Mutations in a minibinder against a bacterial clan AA aspartic protease

Target, clan AA aspartic protease: MITGTVNPDREATISLPLRGPDEREQEIEAVIDTGFNGFLTLPPAVIMALDLAFIGRGRAILANGSEDLFDIHEATVDWGDQTLSVEAEAADADPLVGTALLYGHDLRIHMVDGGVVTIARLTA

Starting binder: RPLPRRLPLTARARRAGDRITAWLYDAEDPDLLAAIVRLEPSPRGPNSFRAEPGGVELVAPLALDYVFIAAARLDGDEIVVFPFAQRRPR

Folding the sequences together gives this model.
Amino acid sequence: MITGTVNPDREATISLPLRGPDEREQEIEAVIDTGFNGFLTLPPAVIMALDLAFIGRGRAILANGSEDLFDIHEATVDWGDQTLSVEAEAADADPLVGTALLYGHDLRIHMVDGGVVTIARLTA
Amino acid sequence: RPLPRRLPLTARARRAGDRITAWLYDAEDPDLLAAIVRLEPSPRGPNSFRAEPGGVELVAPLALDYVFIAAARLDGDEIVVFPFAQRRPR
Repeated sequence: MITGTVNPDREATISLPLRGPDEREQEIEAVIDTGFNGFLTLPPAVIMALDLAFIGRGRAILANGSEDLFDIHEATVDWGDQTLSVEAEAADADPLVGTALLYGHDLRIHMVDGGVVTIARLTA
Repeated sequence: RPLPRRLPLTARARRAGDRITAWLYDAEDPDLLAAIVRLEPSPRGPNSFRAEPGGVELVAPLALDYVFIAAARLDGDEIVVFPFAQRRPR
């Protein structure tokens, strides 16, 4: 159902429609990151542009042992044929889609430049 | 040469009344104005600003390859701009 492509930097990407309050919409390119166990990260520019509501803060221990604090916002995403409310972690980097969104889906990546990415819901 | 996935930006901004104009420059070529964004007040408070509908003007030819998003916040008398630009899909 969801499709994307492998970009020239060898990242699997999808287009992710986002919604905020007041019918504000933005489509972004997000990188699939199976090493990220959350739902989504978004840059502050996108969070502020869509006026996404703050819902909390999180903490993470980085590889160098230091602690990272990040804001968490509520984002509404189009995920295949579903509209989902998910937690988006603020990070000034490329948007990431994590395994919390991928869970229950079959992810296929043709890992070549311009290769097809597909994400299909698994049926038990 | 492949275009960078993100376009690093610097910004200059000017406030006029309840509007902010942000001039977004290529951070690696500071004389290159890529886009101009008109920002309106956010409903979430008087210090936050978001792009008006249709408020993004692409200026440099390079900018046609990117999607631009911007917001701003007032911090006292200073305008803090949050710019973001991604390469358009192929």

All structures and binding effects described here are computed predictions, and none has been measured.

1. The binder mutations R5V, R50N and F82H are together computed to be strongly unfavorable, leaving no reliable pose. In the incumbent, the best design so far, R5 forms salt bridges with target D9, E11 and D94, R50 pairs with target D22 and D51, and F82 rests on target A45 and M48. Losing positive charge beside these acidic patches is a plausible cause.

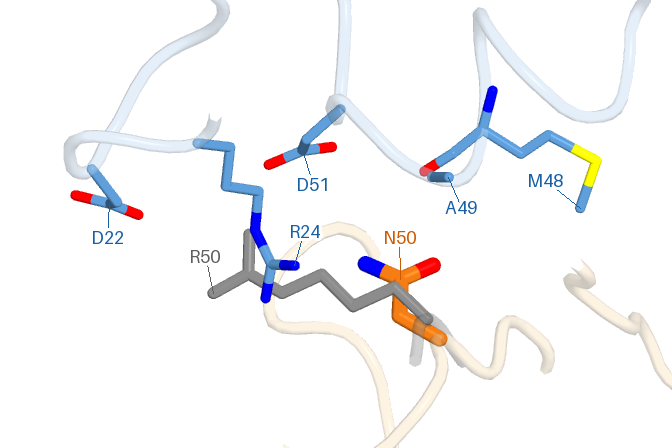
R50N near target D22, R24 and D51, with the old side chain gray, the new one orange and target residues blue. The close-ups each come from a single predicted structure, whose polar contacts are dashed; the text follows the consensus of the predictions, so the two can differ.

2. Combining S48T with I69T is computed to be highly unfavorable. Binder S48 has no stable contact, while I69, on a strand, lies against target Q26, A45 and V46. The candidate cannot be placed with confidence, so neither threonine can be singled out.

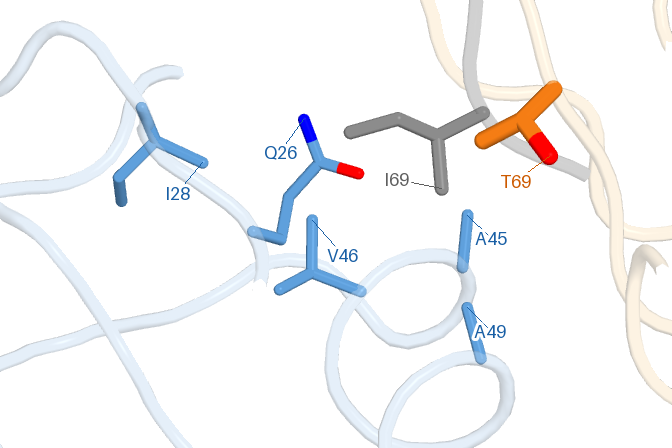
I69T overlaid on the incumbent's pose, near target Q26, A45 and V46.

3. For S42P, R73Y and P83L, the computed effect is very unfavorable, and the binding mode becomes uncertain. Proline cannot keep the hydrogen bond from the binder's loop residue S42 to target D51, and may also constrain the loop. R73 and P83 only graze target M48 and A45, respectively.

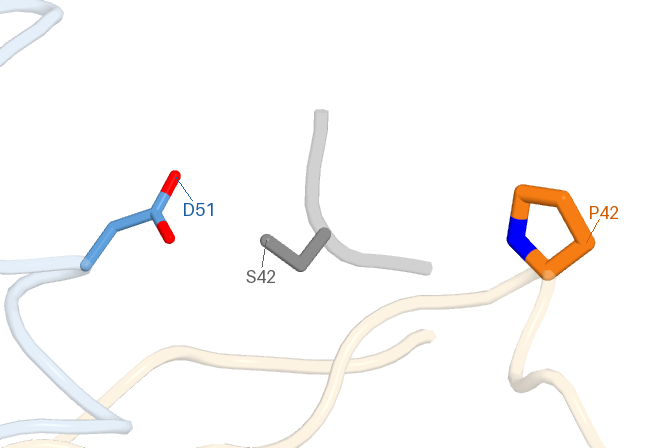
S42P overlaid on the incumbent's pose, beside target D51.

4. G54N with F84Y is computed to be roughly neutral, and the incumbent stays. Binder position 54 makes no lasting contact in either form. F84 lies against target P43, V46 and P95, whereas the tyrosine keeps only P43. New contacts from binder P2 to target P8 and from R5 to target E29 may offset that loss.

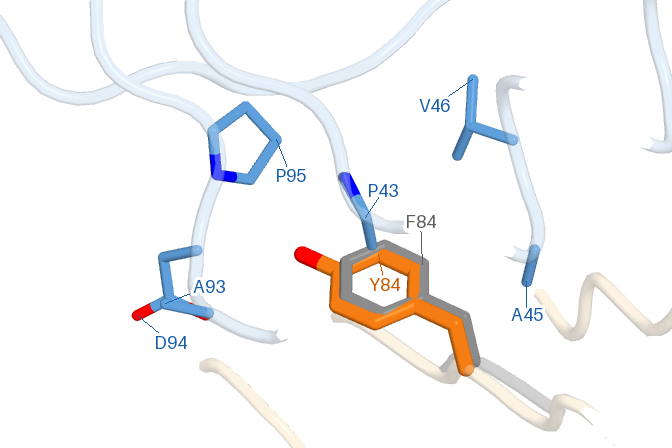
F84Y among target P43, V46, D94 and P95.

5. Paired with A51Q, F84Y is computed to be strongly unfavorable, with no dependable pose. Binder A51 makes a backbone hydrogen bond to target R24, which glutamine could in principle retain. The tyrosine was tolerated in candidate 4, so suspicion falls on A51Q or the pairing in this background.

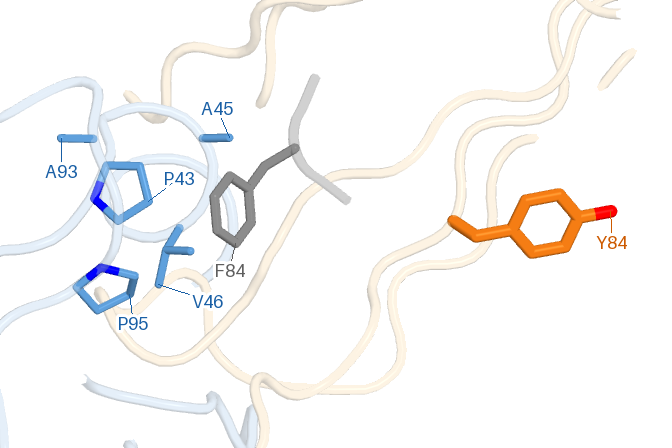
F84Y overlaid on the incumbent's pose, near target P43, V46 and P95.

6. The candidate carrying S42P, A51S and F82G is computed to be very unfavorable and finds no convincing placement. Glycine removes the ring that covers target A45 and M48 on a helix, and proline again removes the hydroxyl that bonds to target D51. Either loss could matter, as could the serine facing target R24.

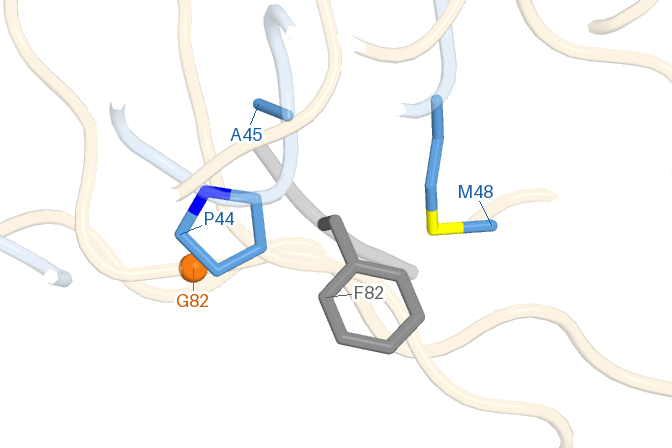
F82G overlaid on the incumbent's pose, near target P44, A45 and M48.

7. A51Q with D65G is computed to be highly unfavorable, again without a trustworthy pose. Binder D65 has no regular target contact, though glycine might loosen its helix. Position 51 reaches target R24 through a backbone bond, so the contacts offer no clear explanation.

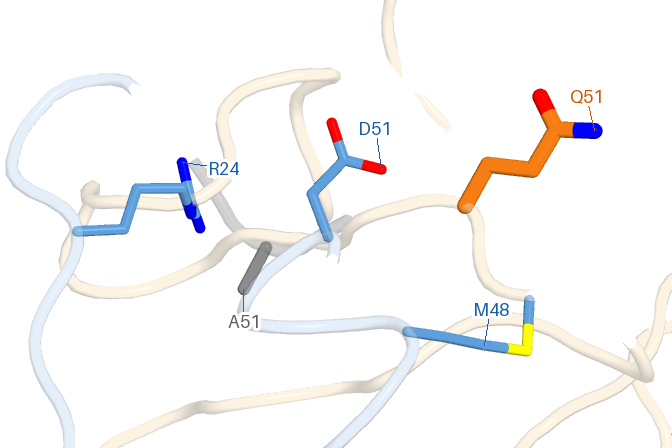
A51Q overlaid on the incumbent's pose, near target R24, M48 and D51.

8. Together, I69T, P83Q and F84Y are computed to be favorable, and this candidate becomes the incumbent. T69 still packs against target A45 and V46, and now hydrogen-bonds to target Q26. Y84 gives up target V46, keeps P43 and P95, and adds packing and a hydrogen bond with D94. Q83, like the proline, only brushes target A45. Elsewhere, binder F82 gains target P44, while R6 loses its hold on target A93 and D94.

Both new hydroxyls seem suited to the polar rim of a hydrophobic patch. Since I69T and F84Y each appeared earlier without a gain, the benefit probably depends on the combination.

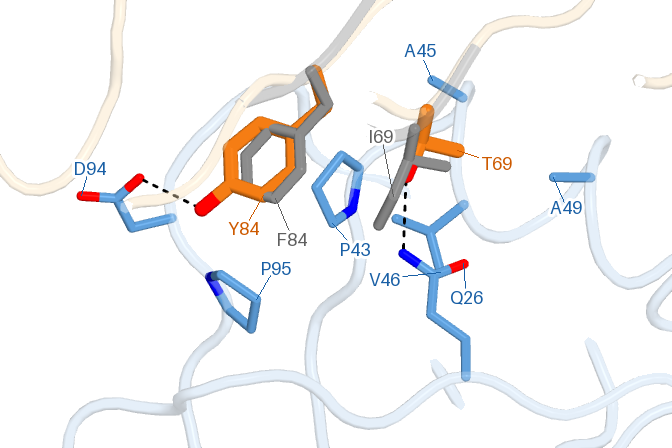
F84Y and I69T with target Q26, P43, A45, V46, D94 and P95.

9. Introducing A72M and Q86W is computed to be strongly unfavorable, and no reliable complex emerges. Binder Q86 lies against target E29 and hydrogen-bonds to its backbone, an arrangement a bulky indole may be unable to copy. A72 only skims target M48, and methionine there adds further bulk.

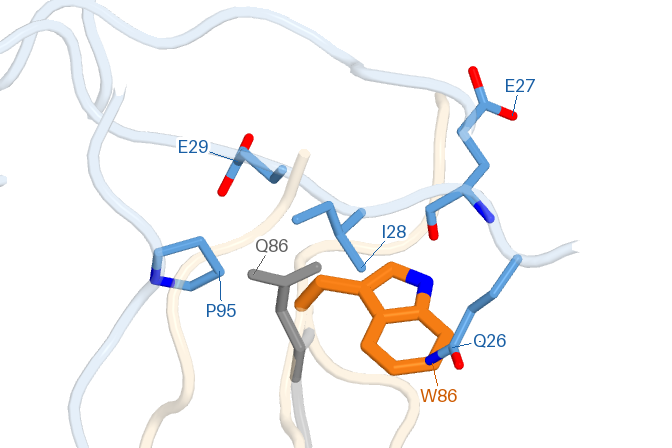
Q86W overlaid on the incumbent's pose, near target E27, I28 and E29.

10. The pair R5Q and A71K is computed to be very unfavorable, leaving the pose unresolved. Glutamine cannot sustain the salt bridges from binder R5 to target E11 and D94. Lysine puts a long, charged chain where the small A71 meets target M48. Both are plausible liabilities.

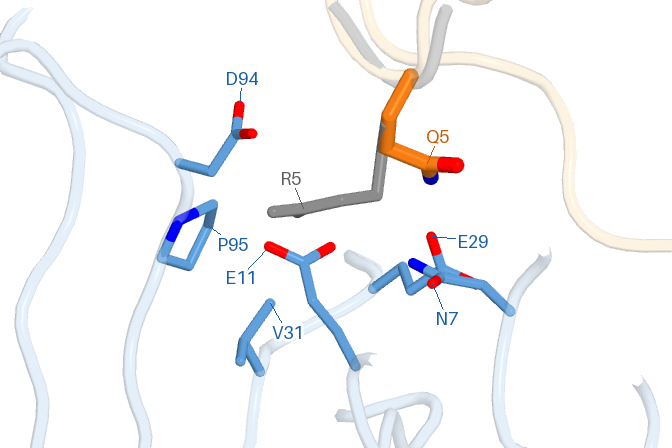
R5Q overlaid on the incumbent's pose, near target E11, E29 and D94.

11. G45D with A51Q is computed to be favorable, and both are carried forward. Binder position 45 has no persistent target contact before or after, and Q51 keeps the backbone bond to target R24. The neighboring binder R44 gains a salt bridge with target D22, perhaps because aspartate reshapes their loop. Candidates 5 and 7 therefore do not reflect a general intolerance of glutamine at 51.

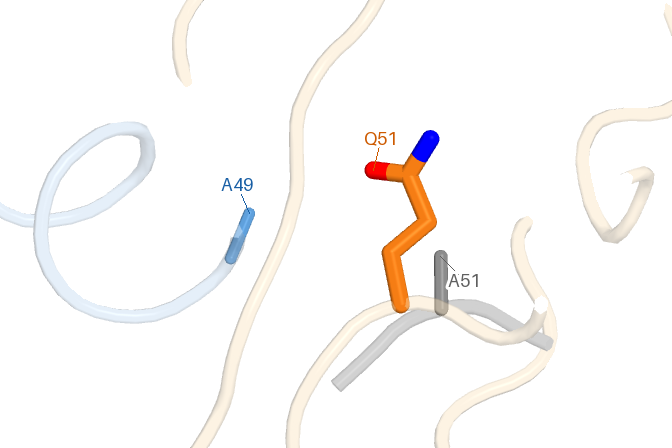
A51Q beside target A49.

12. A strongly unfavorable effect is computed for R50H with Y84V. H50 still packs against target R24, A49 and D51, and hydrogen-bonds to R24, but the salt bridges to D22 and D51 disappear. V84 barely reaches target A45 and V46, giving up the tyrosine's contacts with P43, D94 and P95. The shorter side chains appear to weaken separate parts of the modelled interface.

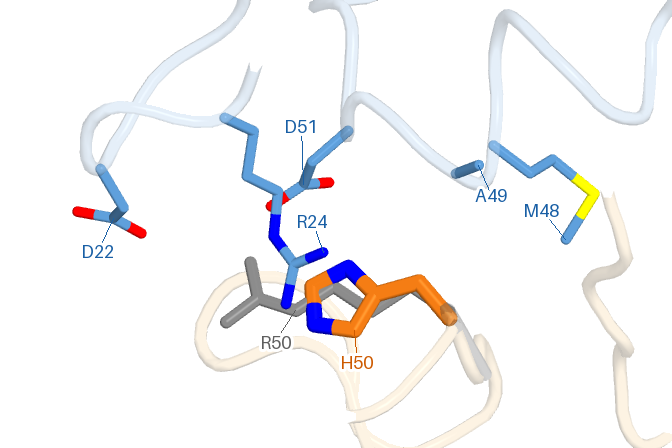
R50H near target D22, R24, A49 and D51.

13. The binder mutations D26N and G54N are computed to be favorable, giving a new incumbent. Neither position holds a steady target contact in either form, so the contacts do not explain the gain. An effect on the binder's fold or overall charge is possible.

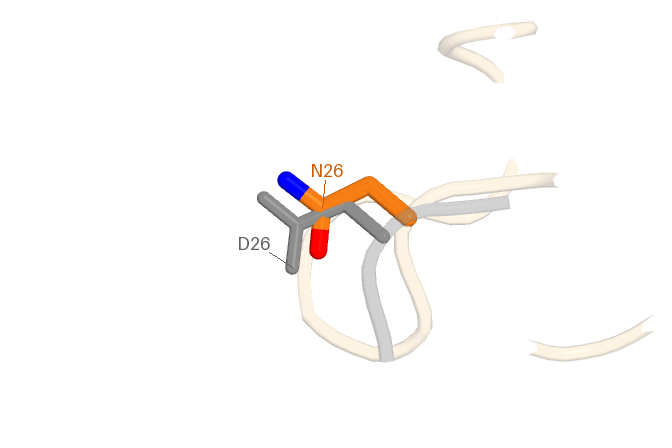
D26N, with no target residue close enough to be drawn.

14. S48I, R50D and Q86N are computed to be highly unfavorable as a set, and the pose shifts. I48 packs against target M48. D50 pairs with target R24 but abandons D22 and D51, and binder E40 loses its own salt bridge to R24. The shorter N86 loses target E29, while binder R5 moves from E29 to E11. The new contacts apparently cannot replace the old network.

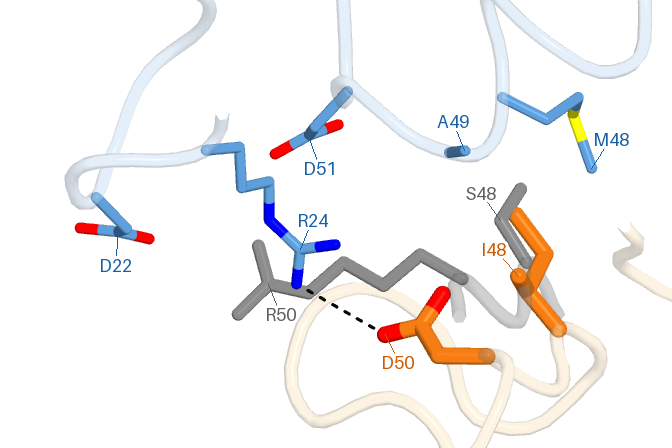
R50D and S48I near target D22, R24, M48 and D51.

15. With S48P, R73E and F82Q, the computed result is unfavorable. P48 gains packing on target M48 and D51, but E73 largely withdraws from M48, and binder R5 again trades target E29 for E11. Q82 keeps the phenylalanine's partners, target P44, A45 and M48, although a polar amide probably suits that nonpolar surface less well.

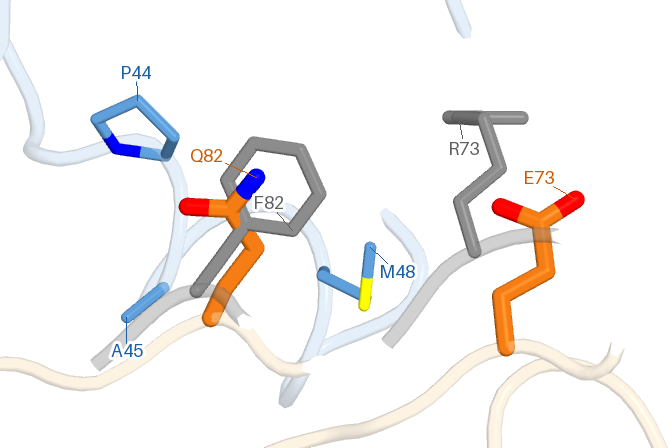
F82Q and R73E beside target P44, A45 and M48.

16. Q51Y plus T69N is computed to be unfavorable. Y51 retains the backbone bond to target R24 and adds packing on target A49. N69 preserves the threonine's contacts with target Q26, A45 and V46. These contacts do not account for the decline, though asparagine generally suits a strand less well than threonine.

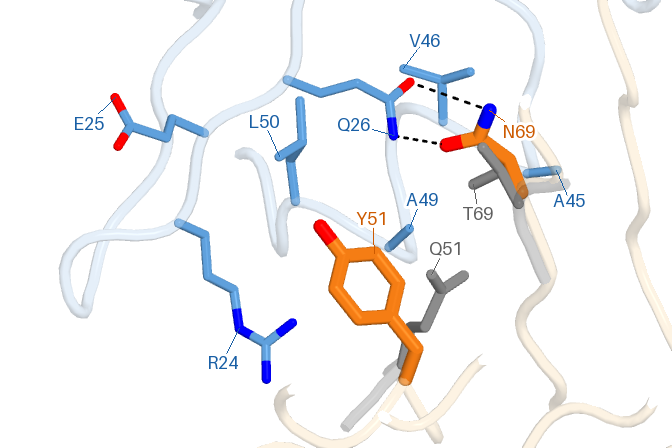
T69N and Q51Y near target R24, Q26, A45, V46 and A49.

The best design is candidate 13, which carries D26N, G45D, A51Q, G54N, I69T, P83Q and F84Y. It is computed to be far more favorable than the starting binder, with a confidently predicted interface.

Final binder: RPLPRRLPLTARARRAGDRITAWLYNAEDPDLLAAIVRLEPSPRDPNSFRQEPNGVELVAPLALDYVFTAAARLDGDEIVVFQYAQRRPR

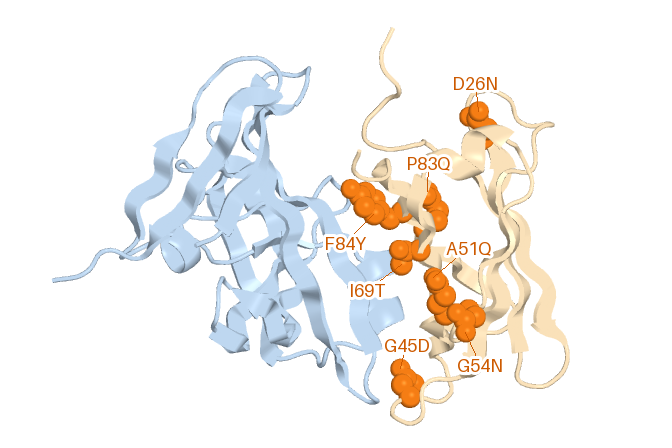
The final complex, with the target pale blue, the binder pale orange and the mutated side chains as orange spheres.

The predictions favor a binder that covers the target's nonpolar patch around P43 to M48 and P95, with polar partners at its edges. An aromatic F82, a small A71 and the long R73 side chain cover target M48. T69 and Y84 combine packing with hydrogen bonds to target Q26 and D94, and Q86 reaches the backbone of target E29.

The target's acidic flanks favor arginine: binder R5 for E29 and D94, R6 for D92, and R44 and R50 for D22 and D51. Binder S42 also hydrogen-bonds to D51, while E40 and the backbone bond at position 51 hold target R24.

The predictions argue against removing positive charge at binder 5 or 50, losing the rings at 82 or 84, placing proline at 42 or lysine at 71, and changing the reach of Q86. Every candidate combined mutations, so these preferences are inferences, and a substitution that accompanies a loss in one background can accompany a gain in another.